Biochemist: How does a minibinder grip a surface that mixes greasy side chains, exposed backbone and charged helices? That is the problem on this putative hydroxypyruvate isomerase from Multicrustacea, possibly one domain of it.

The target sequence: MYACANLSFLFKEAGPIISRHKAAASKGFRFVENDFPTGTTPDELGQAVKESGVTQVLINCFHAVDVIKKINSPNIRLQLDLFHLQMICGNVSNNIKRLLPYTGHVQVAQSPDRYEPSFEGELNMKYVFSELQKAGYEGPVGCEYIPSKSTEESLFWIKDFGLKF

The starting binder: GIYNIAAKPIPDPDPGDPDFEYLELWIISQEGDSLKDDILKFQDSDGKVYDVDLADGSTAENIASIEVKLPKDAVFIN

Structural biologist: It must cover the hydrophobic groups while replacing the hydrogen bonds that polar groups make with water. Plausible as they are, all these structures and binding effects are computed, not measured. Each mutant carries substitutions in the binder and is compared with the baseline, the best design so far.

Biochemist: Any binding benefit from I2→H + I28→Y + F76→Y?

Structural biologist: None, it's a predicted liability. In the baseline, I2 rests against target R77, I28 against target Q56 through I59, and F76 against target S73 and I76. All three become more polar, but the mutant has no reliable pose to show which matters.

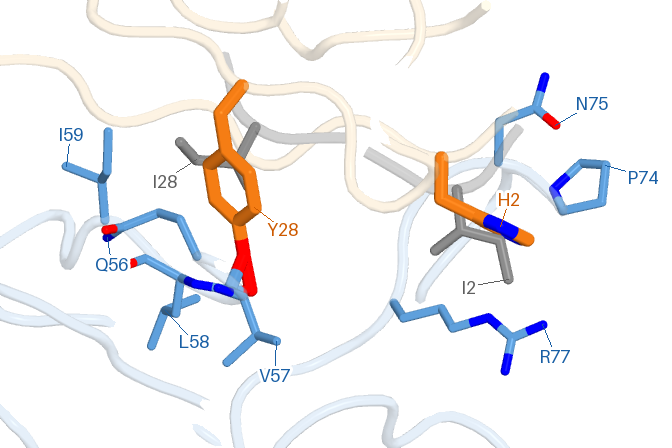
I28→Y and I2→H near target Q56–I59 and R77, with old side chains gray, new ones orange and target residues blue. In every panel, a dashed line is a polar contact in that particular model; the text follows the consensus of the predictions, so the two can differ.

Biochemist: If we make I2→Q, do we lose affinity?

Structural biologist: No, predicted affinity is about the same. Glutamine still leans on target R77 and adds a hydrogen bond to the target's P74 backbone, perhaps only repaying the cost of shedding water. We keep I2.

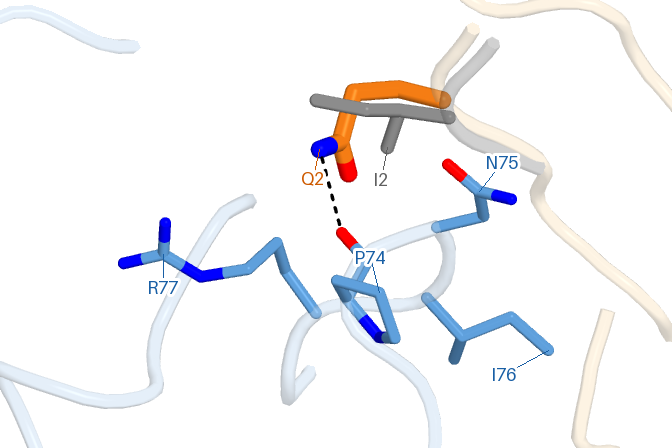
I2→Q beside target P74 and R77.

Biochemist: Is P9→E + I63→A + N78→L an upgrade?

Structural biologist: No, a predicted downgrade, with no dependable pose. P9 and N78 only graze the target, whereas I63 covers target P42, L45 and Q56. Alanine might leave a gap there, though its effect isn't isolated.

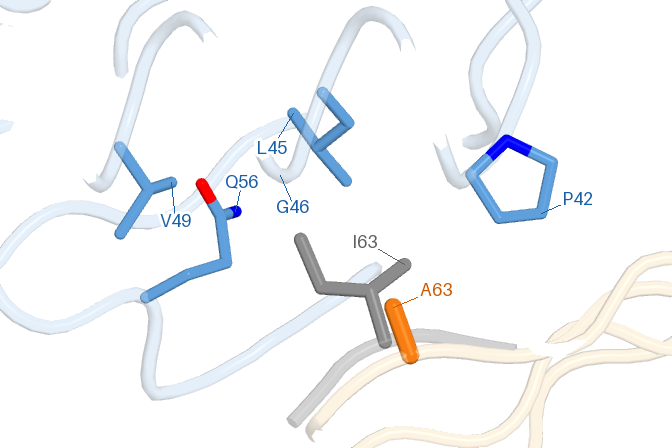
I63→A near target P42, L45 and Q56.

Biochemist: Does Y3→F + A7→V + P9→K sacrifice binding strength?

Structural biologist: Yes, predicted strength falls. All three lie in the first strand, where Y3 pairs backbones with target N75, A7 touches target I68 and P9 brushes target H63. The mutant's placement is too uncertain to assign blame.

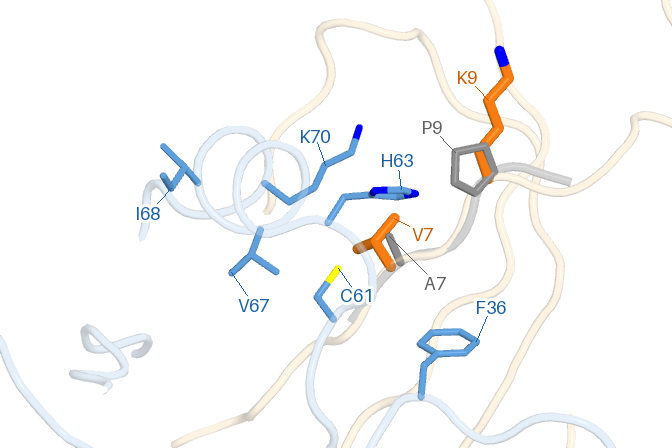
A7→V and P9→K near target H63 and I68.

Biochemist: Up, down or flat: how does A6→Q + K8→L + I63→L affect binding?

Structural biologist: Down, by prediction, without a convincing pose. A6 sits against target F36 and I59, and K8 against target F36 and F62. Glutamine may crowd alanine's spot, but the leucines also reshape contacts, including I63's with target P42.

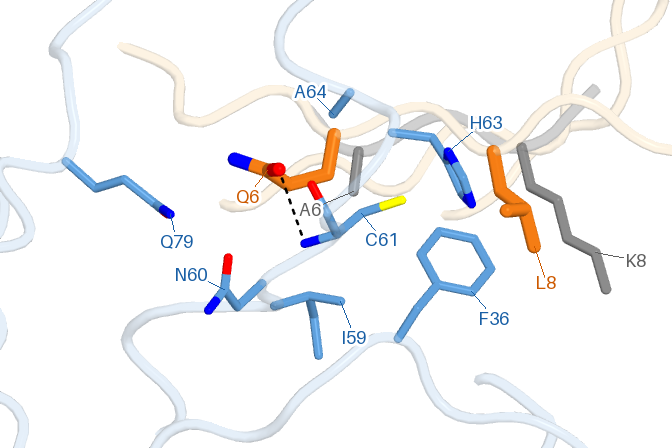
A6→Q and K8→L around target F36 and I59.

Biochemist: A basic question: what does I28→L do to affinity?

Structural biologist: It raises predicted affinity, giving a new baseline. Leucine, in the second strand, keeps target Q56, V57 and L58 but releases I59. Binder A60 now reaches target P42 and D43, and A6 reaches target C61, while some other contacts lapse. Moving the side-chain branch may let the binder settle better.

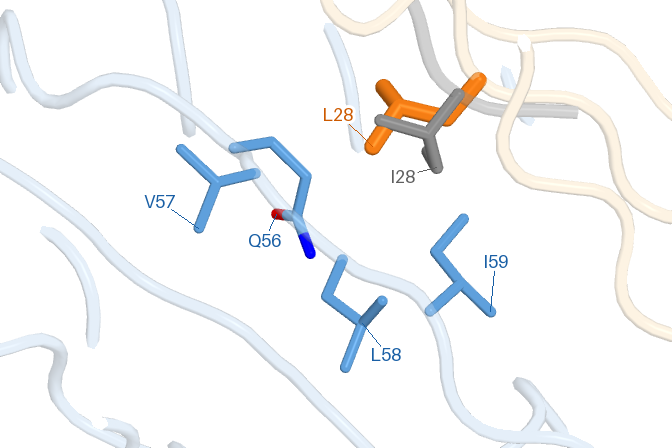
I28→L against target Q56–I59.

Biochemist: Any benefit from L28→A + A60→V?

Structural biologist: None, it's a large predicted liability, and no clear pose remains. Alanine probably can't span target Q56 through L58 as leucine does, although valine also alters the contact with target P42 and D43.

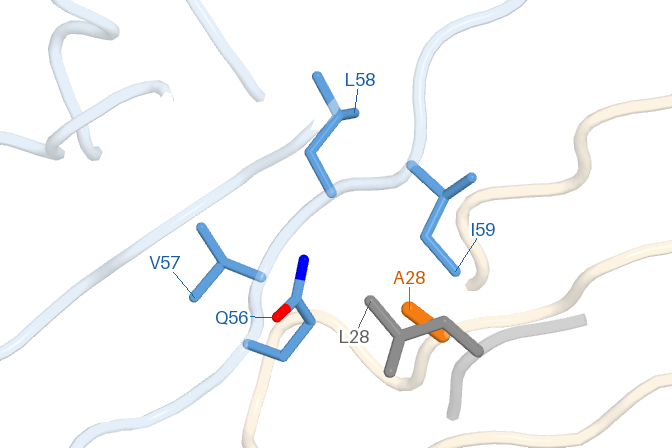
L28→A beside target Q56–L58.

Biochemist: With E24→L + L28→A + A64→S, do we lose affinity?

Structural biologist: Yes, predicted affinity falls sharply, and the docking becomes uncertain. In the baseline, E24 touches target F36 and A64 skims target P42. Two poor mutants now share L28→A, suggesting, without proving, that this position needs bulk.

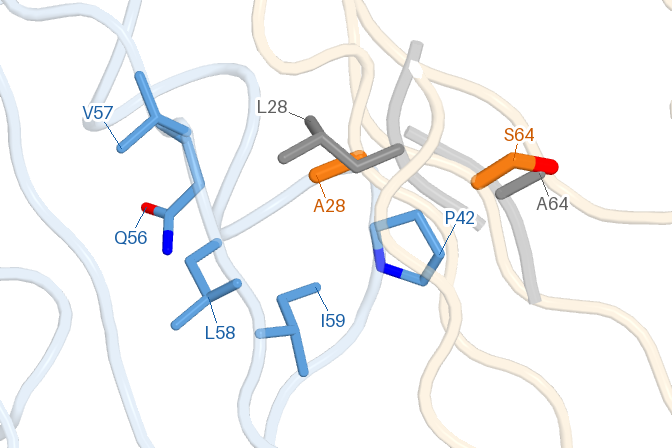
L28→A and A64→S near target Q56–L58 and P42.

Biochemist: Is E24→Q + E61→W an upgrade?

Structural biologist: More of a predicted sidegrade, so the baseline stands. Glutamine meets target F36 as glutamate does, suggesting that the charge is dispensable. Neither residue at loop position 61 makes a lasting contact here.

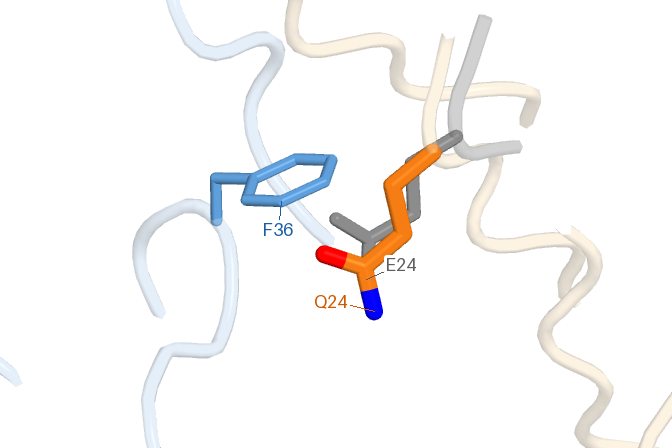
E24→Q beside target F36.

Biochemist: Does A7→E + A60→Y sacrifice strength?

Structural biologist: No, predicted strength improves greatly, and both enter the baseline. A7 only skirts the target, while E7 forms a backbone hydrogen bond with target F62. Y60 extends alanine's contact with target P42 and D43 along the helix to G46 and Q47, where glycine's lack of a side chain plausibly makes room for a ring. Binder P9 also settles on target H63. The credit can't be divided.

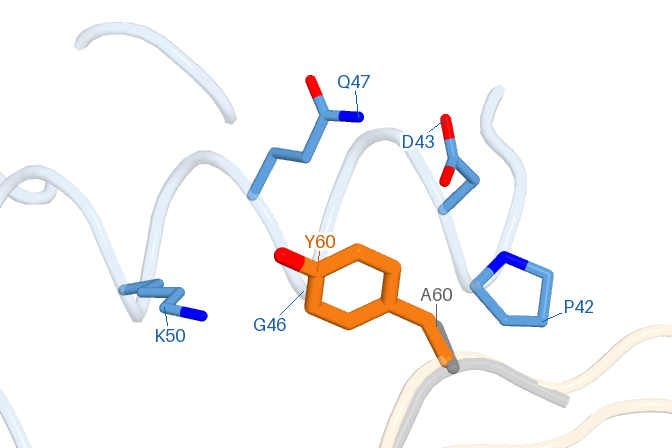
A60→Y along target P42, D43, G46 and Q47.

Biochemist: Up, down or flat for W26→N?

Structural biologist: Far down, in the prediction, with no trustworthy pose. W26, in the second strand, spreads across target F36, P37, T40, T41, P42 and I59. Small, polar asparagine presumably can't replace that broad hydrophobic cover.

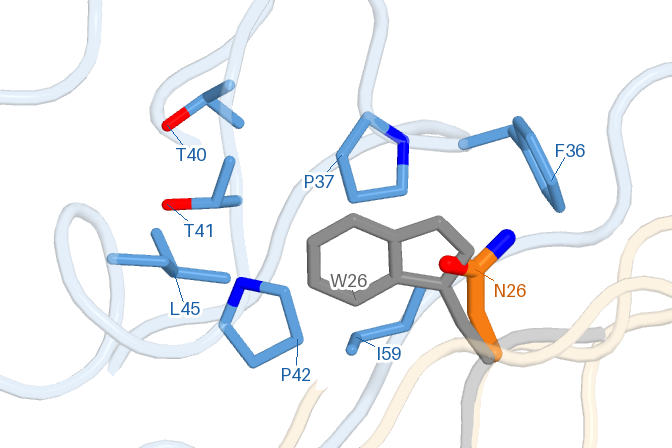
W26→N, laid onto the baseline's pose, near target F36, P37, P42 and I59.

Biochemist: What does A6→M + E24→Q do to affinity?

Structural biologist: It greatly reduces predicted affinity and leaves the pose unresolved. E24→Q was tolerated in an earlier background, so suspicion falls on methionine, which may not fit where A6 nestles against target F36, I59 and C61.

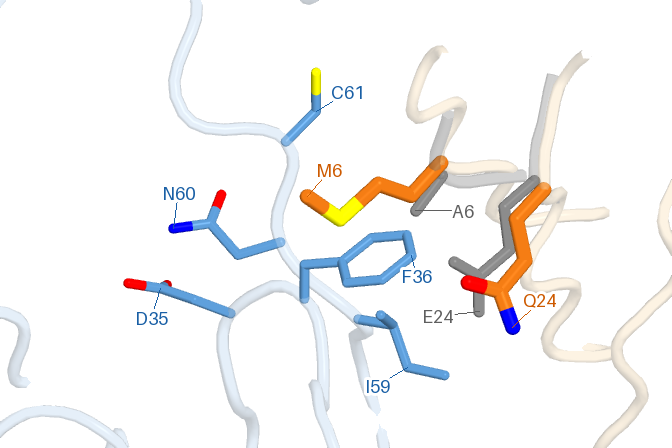
A6→M and E24→Q near target F36, I59 and C61.

Biochemist: Any benefit from A6→M + Q30→L?

Structural biologist: None, it's a severe predicted liability, again without a credible pose. Methionine may crowd the same spot, but leucine also can't make loop residue Q30's side-chain hydrogen bond to the target's V57 backbone.

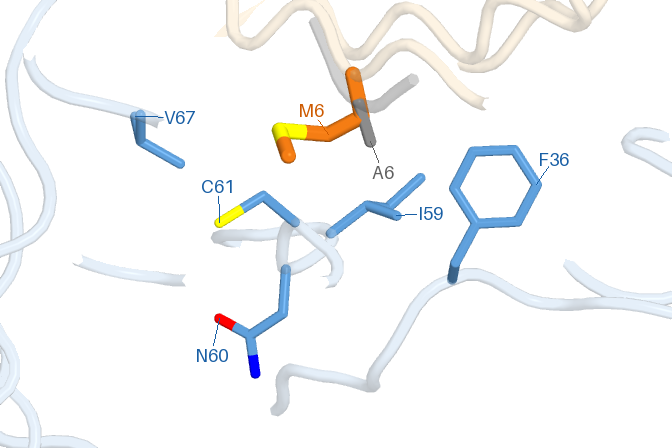
A6→M near target F36, I59 and C61.

Biochemist: If we make A6→V + E24→F + L28→F, do we lose affinity?

Structural biologist: Yes, predicted affinity drops steeply, and no arrangement is convincing. Two substitutions add bulk beside target F36, and the third adds it against target Q56 through L58. Overcrowding is plausible, but I can't locate it.

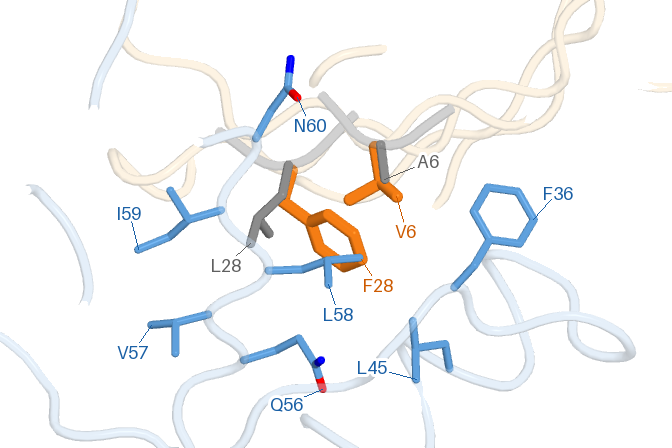
A6→V and L28→F near target F36 and Q56–I59.

Biochemist: Is I5→V + T59→E + F76→L an upgrade?

Structural biologist: Yes, a predicted upgrade, and all three carry forward. V5 keeps target I76 and adds K70. L76, in a loop, also keeps target I76, gaining contact with N75 and a backbone hydrogen bond to S73. Position 59 only grazes target P42 either way. Smaller hydrophobic residues may allow a closer fit, though none is tested alone, and binder E7 now approaches the like-charged target D66.

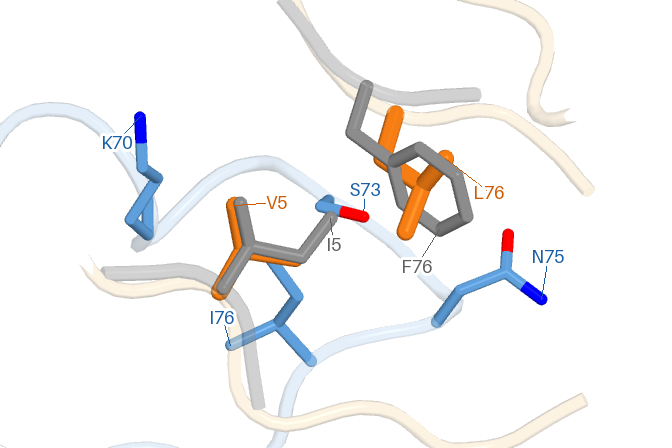
F76→L and I5→V near target K70, S73, N75 and I76.

Biochemist: Does P9→K sacrifice binding strength?

Structural biologist: Yes, a great deal of predicted strength. Proline rests on target H63, whereas lysine finds no stable partner. Nearby, binder E7 loses its backbone bond to target F62 and its salt bridge to target K70. Proline's rigidity may hold this stretch in position.

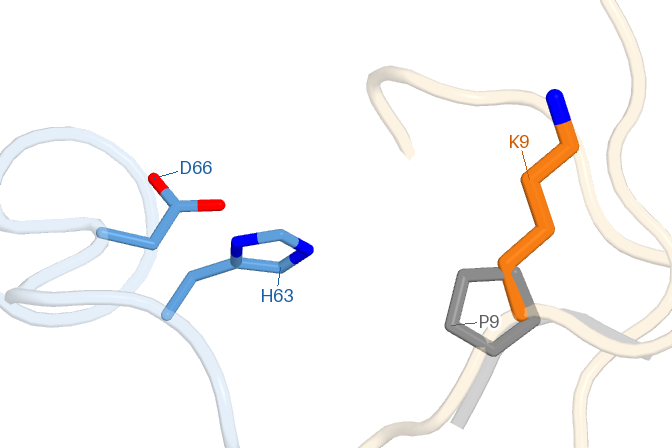
P9→K near target H63 and D66.

Biochemist: Up, down or flat for E7→P?

Structural biologist: Predicted binding goes far down. Proline touches target C61 and keeps a backbone bond with target F62, but glutamate's salt bridges to target K69 and K70 vanish. Farther along the strand, Y3 loses its pairing with target N75, and I2 and V5 lose target R77 and I76. Both lost charge and a distorted strand could contribute.

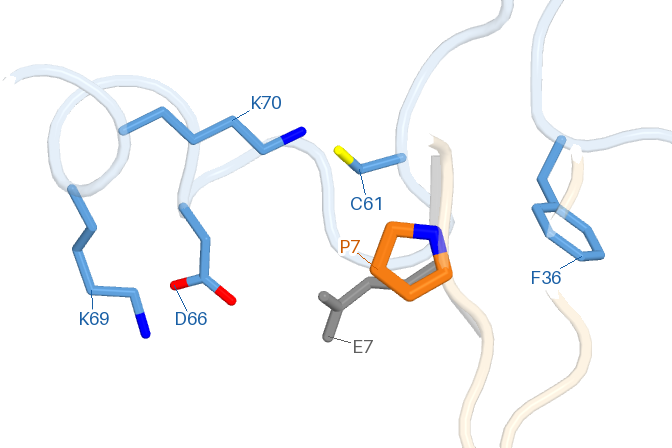
E7→P near target C61, D66, K69 and K70.

Biochemist: Which design is best overall?

Structural biologist: The one carrying I5→V + A7→E + I28→L + T59→E + A60→Y + F76→L. It is predicted to bind far better than the start, with a confidently modelled interface.

Its sequence: GIYNVAEKPIPDPDPGDPDFEYLELWILSQEGDSLKDDILKFQDSDGKVYDVDLADGSEYENIASIEVKLPKDAVLIN

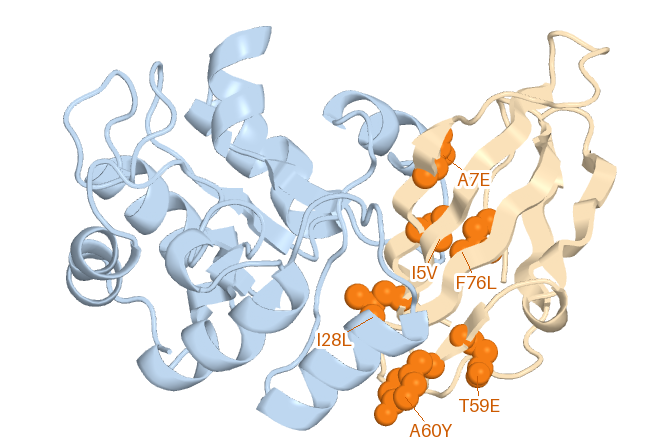
The final complex, with the target pale blue, the binder pale orange and side chains that differ from the start as orange spheres.

Biochemist: What does this target want from a binder?

Structural biologist: The predictions favor a first strand that hydrogen-bonds to the target backbone at N75, I59 and F62, with glutamate at binder position 7 facing target K69 and K70, and proline at 9 against target H63. They favor tryptophan at 26 over the patch from target F36 to P42, and leucine at 28 against target Q56 through L58.

With evidence only from combined substitutions, they also favor tyrosine at 60 along the helix by target G46, modest hydrophobic residues at 5 and 76 around target I76, and keeping small A6, bulky I63 and hydrogen-bonding Q30. Binder positions 2, 24 and 61 tolerate some change.

The clearest things to avoid are a small polar residue at 26, proline at 7 and lysine at 9. Enlarging position 6 or shrinking 28 also looks unfavorable, though neither is tested alone.